# Designing a minibinder for the DH domain of A-kinase anchor protein 13

Target, the DH domain of human A-kinase anchor protein 13: KRQEVIYELMQTEFHHVRTLKIMSGVYSQGMMADLLFEQQMVEKLFPCLDELISIHSQFFQRILERKKESLVDKSEKNFLIKRIGDVLVNQFSGENAERLKKTYGKFCGQHNQSVNYFKDLYAKDKRFQAFVKKKMSSSVVRRLGIPECILLVTQRITKYPVLFQRILQCTKDNEVEQEDLAQSLSLVKDVIGAVDSK

Starting binder, 66 residues: SRYRWMRALLRIYRRQPPEKMGEFVEVAEKDLGPRNRARLRRYYERYRRGDPEALDEMERWIDSLQ

The two are predicted to dock like this:
């Protein structure tokens, strides 16, 4: 049960990194290379994208390192993660917390503007419309459009409290892990509160 | 304020499919005492029954906790 929630955290973080990389590698770079959009125009759709990729790729790598340390019989499918709370505290405290507040504050604050900019561009620019339709049909993208990408990124920070709380509720007889998980939950709530300072 | 995160979380869950609202309630109620927990659950039950004002009233109430 505890491991199932940790699996969900890992899987959803992987998908989040994948979503960010699609936004960057397919949409952002494609708009600049194929449609000759300037960087400033692309940033109206995807503010802070490079920093978001850096943050979440590093977080996912730390989770993978902990998984690697926890492997049983050298099988990638047989692992028991006894400690994750310290990784979570690290991600949501100190400099990492400030990076999250800054990036998600800007991304979430511009959410409606970014979606409206997309809608206007899609309606008015036939080259852009054709580009988006083509990219959405590709096997890598699997019909994940730009507004859905924006929504998924905005939603990500809000999934951590429920995941961390469930991990904590399933953690038994490990006081250090319980303390770290409780701290991580408090820290992520502080980050979320700071993001919604509007 | 110690409840700012709760308003922020509710606002984002309001943009998600309705079936996800239970996740918000699950997280928020742990930080509330018994009276406020009961009140949160009453707003949630009104929402589940289709009351279109339930989430607006819930959000205003959470703001009042600030």
């Amino acid at each position: 049960k505890r491991q199932e929630v940790i699996y969900e955290l890992m899987q959803t973080e992987f998908h989040h990194v994948r979503t960010l990389k699609i936004m960057s590698g397919v949409y952002s770079q494609g708009m600049m290379a194929d449609l000759l959009f300037e960087q400033q125009m692309v940033e109206k759709l995807f503010p802070c994208l490079d920093e978001l990729i850096s943050i979440h790729s590093q977080f996912f790598q730390r989770i993978l390192e902990r998984k690697k340390e926890s492997l049983v019989d050298k099988s990638e499918k047989n692992f028991l993660i006894k400690r994750i709370g310290d990784v979570l505290v690290n991600q949501f405290s100190g400099e990492n917390a400030e990076r999250l507040k800054k990036t998600y504050g800007k991304f979430c604050g511009q959410h409606n503007q970014s979606v409206n900019y997309f809608k206007d561009l899609y309606a008015k620019d036939k080259r852009f419309q054709a580009f988006v339709k083509k990219k959405m049909s590709s096997s890598v993208v699997r019909r994940l459009g730009i507004p859905e990408c924006i929504l998924l990124v905005t939603q990500r920070i809000t999934k951590y409290p429920v995941l961390f709380q469930r991990i904590l509720q399933c953690t038994k007889d490990n006081e250090v892990e319980q303390e770290d998980l409780a701290q991580s939950l408090s820290l992520v709530k502080d980050v979320i509160g700071a993001v919604d300072s509007k | 304020s110690r409840y700012r995160w709760m308003r922020a979380l509710l606002r984002i869950y309001r943009r998600q499919p309705p079936e996800k609202m239970g996740e918000f309630v699950e997280v928020a109620e742990k930080d509330l005492g018994p009276r406020n927990r009961a009140r949160l659950r009453r707003y949630y039950e009104r929402y589940r029954r289709g009351d279109p004002e339930a989430l607006d009233e819930m959000e205003r109430w959470i703001d009042s906790l600030q």

The site is helical. The binder's first helix lies along target T158, I192 and D196, the following loop reaches target H111 and Q155, and the second helix covers target P161 and V162, among the positively charged K159, R166 and K189. Below, residues numbered above 100 are the target's, and the rest are the binder's unless stated otherwise. All structures and binding effects here are computed, not measured.

## The loop and its surroundings

What do Q16Y and K30E do to the starting design? Computed binding stays about level. Y16 trades glutamine's hydrogen bond to K159 for bonds to T158 and the Q155 backbone, perhaps an even exchange, while E30 rests against Q165 as lysine does. Neither is kept.

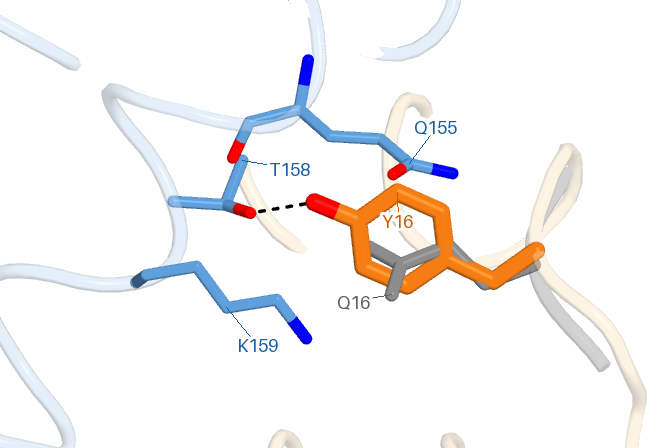
Binder Q16Y beside target Q155, T158 and K159, with the old side chain gray, the new one orange and target residues blue. In every panel, a dashed line is a polar contact in that particular model; the text follows the consensus of the predictions, so the two can differ.

What if R2K joins Q16Y and K30E? The predicted effect is again neutral, and the starting design stays. Position 2 has no lasting hold on the target with either side chain, and Y16 forms the same hydrogen bonds as in the previous round.

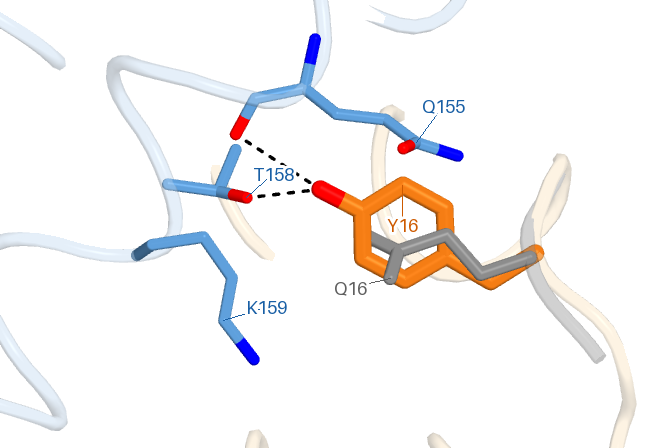
Binder Q16Y near target Q155, T158 and K159.

How does Q16Y fare with K20N, W61F and D63E? Computed binding goes up, and all four carry forward. Y16 now lies against H111 and L151, hydrogen bonding to H111. N20 removes a positive charge near K159, plausibly easing repulsion, while positions 61 and 63 are off the interface. This round cannot separate their contributions.

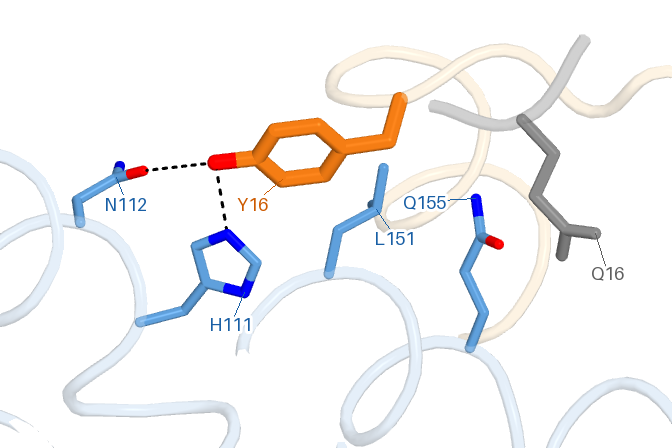
Binder Q16Y with target H111, N112, L151 and Q155, the old binder overlaid on the new pose.

## The loop and the flanking helices

What follows from Y16G and E26S? The predicted effect is negative, so both are dropped. Glycine has no side chain to replace the ring against H111 and L151. Short, neutral S26 loses the salt bridge to R166 and the backbone hydrogen bond with Q165.

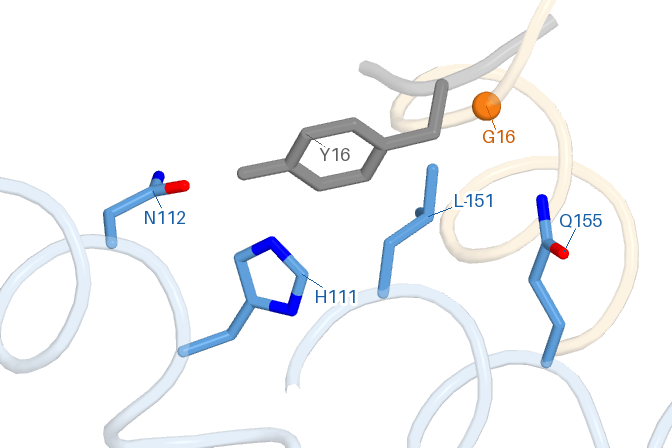
Binder Y16G beside target H111, N112, L151 and Q155.

What about A8H, L9H, Y16L and E23I? Computed binding goes down sharply, and none is kept. No reliable pose emerges, so new contacts cannot explain it. Polar histidines may fit poorly where A8 meets I192 and L9 meets T158, and isoleucine cannot replace E23's salt bridge to K159.

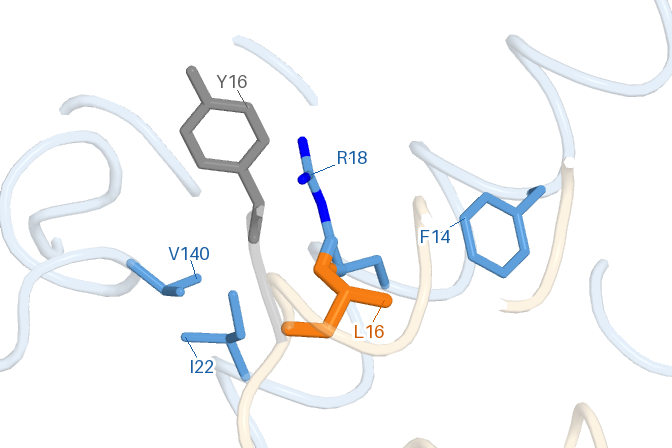
Binder Y16L with target residues F14, R18, I22 and V140, the old binder overlaid on the new pose.

How do Y16M, E23M and V27T compare? Their predicted effect is negative, and they are set aside. M16 lies along L151, T154, Q155 and T158, but M23 and T27 only graze the patch around V162. The salt bridges from E23 to K159 and E26 to R166 disappear, suggesting a loosened second helix.

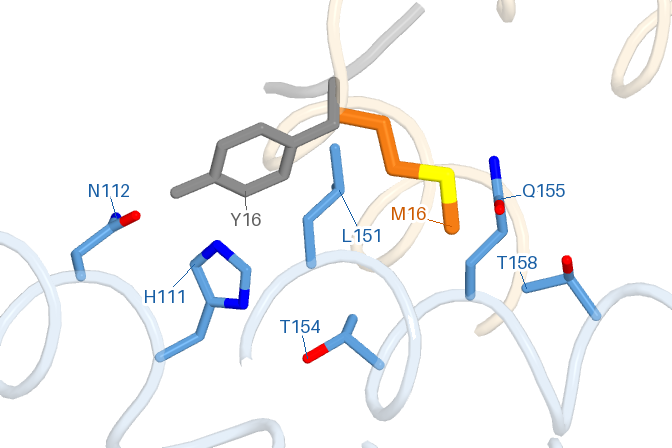
Binder Y16M among target H111, L151, T154, Q155 and T158.

What happens with R11H, E26N and V27T? Computed binding goes down, so none carries forward. H11 holds D196 by a hydrogen bond in place of a salt bridge, N26 lets go of R166, and E23 parts from K159. T27 still covers P161 and V162, so lost charge pairing is a plausible cause.

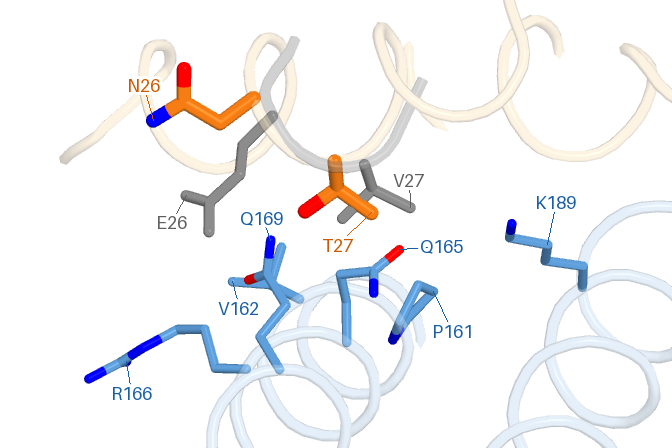
Binder V27T and E26N near target P161, V162, Q165 and R166.

Where do Y16H, E23V, E26W and K30L lead? The predicted effect is strongly negative, and all are discarded. H16 keeps L151 but loses H111. V23 touches V162, W26 spreads over Q165, R166 and Q169, and L30 meets Q165, yet this packing apparently cannot replace the glutamates' salt bridges.

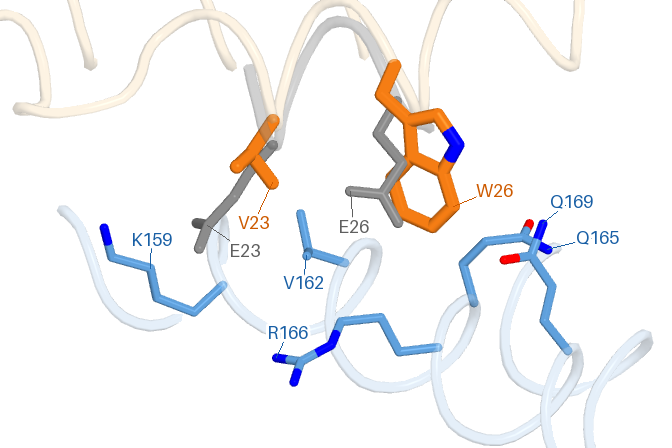
Binder E26W and E23V with target K159, V162, Q165, R166 and Q169.

What comes of E23D, V27F, K30E and D31Y? Computed binding goes far down, leaving the best design so far unchanged. The pose is too uncertain to explain why. Aspartate shortens the reach toward K159, phenylalanine may crowd P161 and V162, and tyrosine removes the charge that pairs with K189.

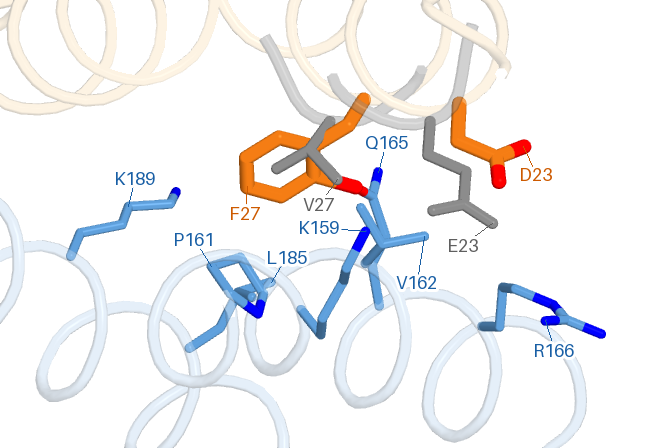
Binder V27F and E23D with target K159, P161, V162 and K189.

## The first helix, the loop and their neighbors

What do I12V and Y16Q change? Computed binding goes up slightly, and both are kept. The smaller V12 retains T154 and T158 and adds Q155, while Q16 leaves H111 and L151 to hydrogen bond with Q155. R7 also regains a salt bridge to D196, which may help.

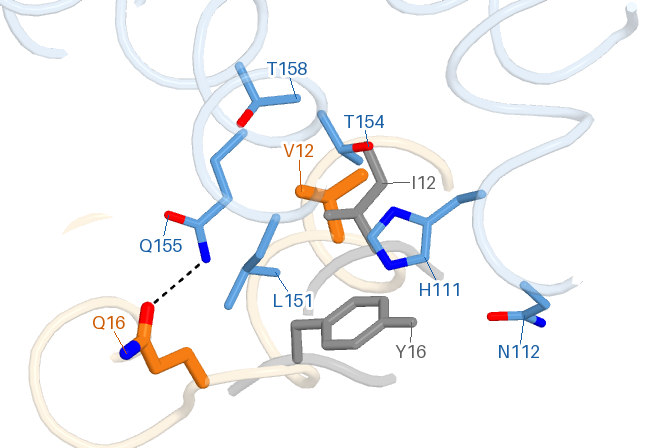
Binder Y16Q and I12V beside target H111, L151, T154, Q155 and T158.

How does this design respond to A8N, E26N and K30H? The predicted effect is strongly negative, and none stays. N8 hydrogen bonds to the backbone of I192 and V195, and H30 to Q165. However, R7 and R11 lose their salt bridges to D196, and position 26 loses its own to R166. Asparagine may need more room than alanine's place allows.

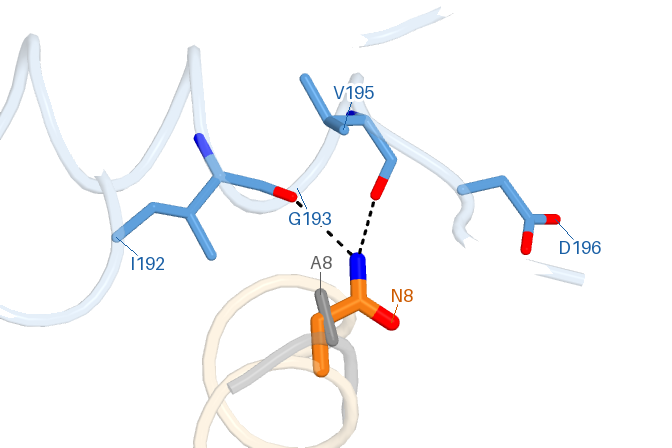
Binder A8N against target I192, G193, V195 and D196.

What do Q16Y and K30E do in this background? Computed binding goes down steeply, and the pair is dropped. Y16 returns to H111 and L151, E30 only brushes Q165, and R7 and A8 lose contact with D196. The same pair is neutral in the starting design, so its effect appears to depend on the surrounding sequence.

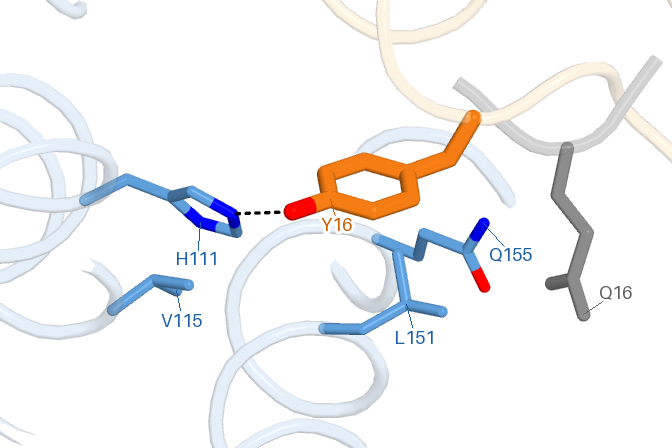
Binder Q16Y near target H111, V115, L151 and Q155.

And Q16Y with V12L and S64E? The predicted effect is positive, giving a new best design so far. Y16 sits against H111, L151 and T154 and hydrogen bonds to N112. L12 touches only T154, and E64 is off the interface. Leucine may help seat the ring, though no substitution is tested alone.

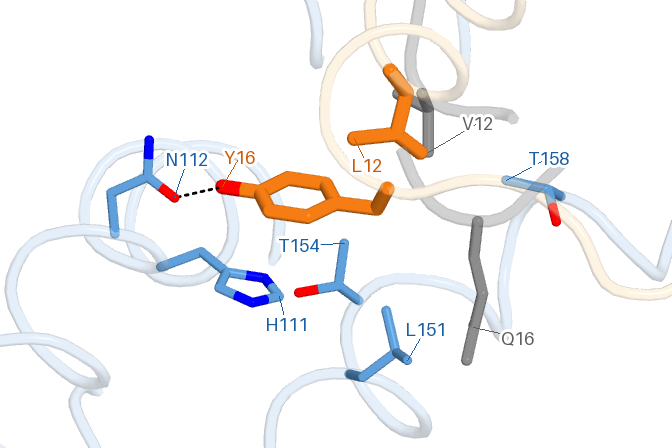
Binder Q16Y and V12L with target H111, N112, L151, T154 and T158, the old binder overlaid on the new pose.

What results from L12N, Y16L, P18S and E23I? Computed binding goes down, and all four are left behind. N12 hydrogen bonds to Q155 and the T154 backbone, but L16 and S18 do not engage the target. I23 keeps V162 while giving up the salt bridge to K159. The new bonds seem not to cover these losses.

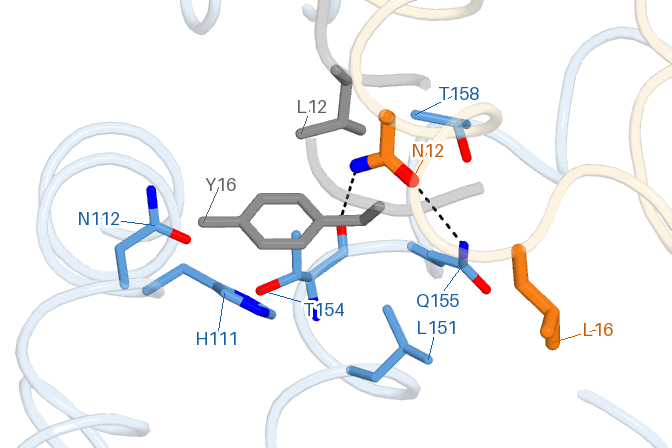
Binder L12N and Y16L among target H111, N112, L151, T154, Q155 and T158.

How do W5Y, Y13Q, R15A and E26Y fare? Their predicted effect is negative, so they are not adopted. The smaller Y5 loses I192, Q13 still meets T158, and A15 gives up a faint contact with N112. Y26 swaps the R166 salt bridge for broad packing and a hydrogen bond to Q169, while Y16 slips from H111 and N112. Any of these losses could contribute.

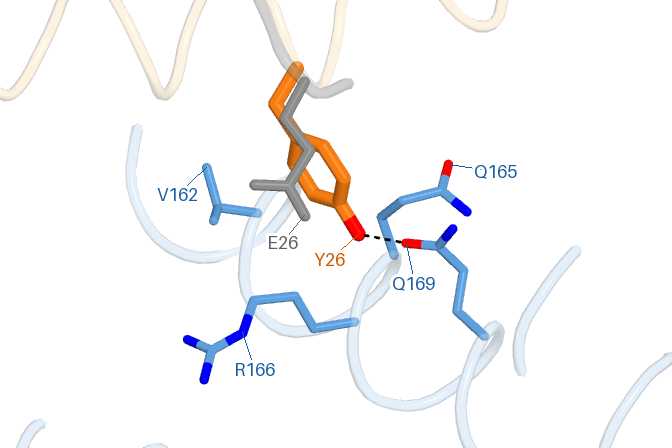
Binder E26Y beside target V162, Q165, R166 and Q169.

What if L12I, Y16Q, E63D and E64S restore those starting residues? Computed binding holds about steady, and the best design so far stands. I12 contacts T154, I157 and T158, while Q16 leaves the H111 patch for Q155 and T158, apparently a comparable arrangement. This variant differs from the start only by K20N and W61F, suggesting that this pair supplies much of the predicted gain.

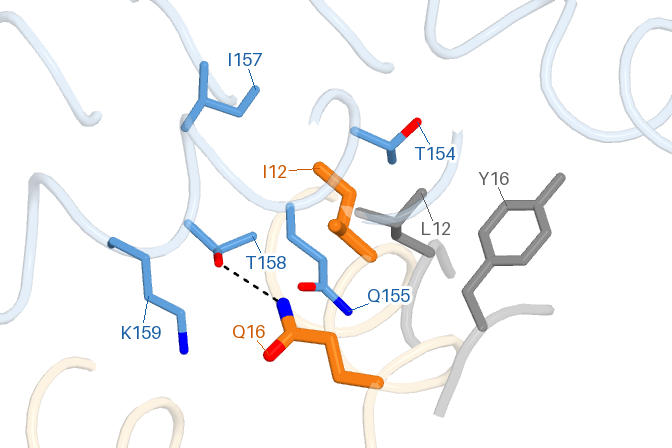
Binder Y16Q and L12I with target T154, Q155, I157 and T158, the old binder overlaid on the new pose.

## The whole interface

The best design overall carries I12L, Q16Y, K20N, W61F, D63E and S64E. Its computed binding is far above the starting design's, and its interface is predicted with confidence.

Final sequence: SRYRWMRALLRLYRRYPPENMGEFVEVAEKDLGPRNRARLRRYYERYRRGDPEALDEMERFIEELQ

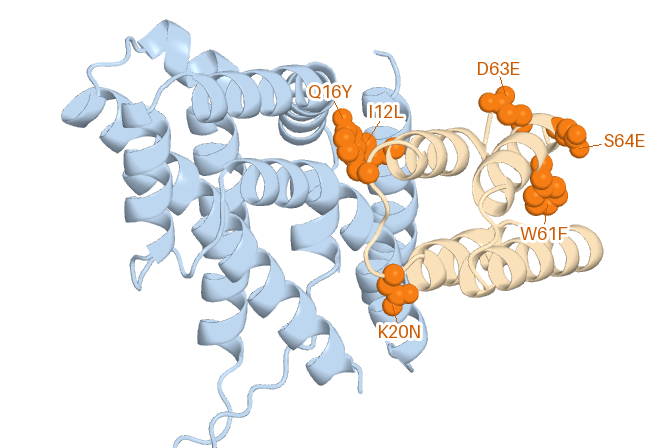
The final complex, with the target pale blue, the binder pale orange and side chains that differ from the start as orange spheres.

The predictions favor a nonpolar center bordered by matched charges. On the first helix, that means bulky W5, small A8 and aliphatic L9 against target I192, an aliphatic residue at 12 by target T154, and R7 and R11 paired with target D196. In the loop, tyrosine or glutamine can serve at 16, depending on context. Neutral N20 is favored near target K159, though its effect is never separated from that of F61.

On the second helix, the predictions favor compact V27 over target P161 and V162, with E23, E26 and D31 facing target K159, R166 and K189. Computed binding falls in every round that replaces A8, E23, E26 or V27, always alongside other substitutions. The modelled results therefore argue against enlarging position 8, putting a polar or bulky side chain at 27, or trading salt bridges for extra packing or neutral hydrogen bonds.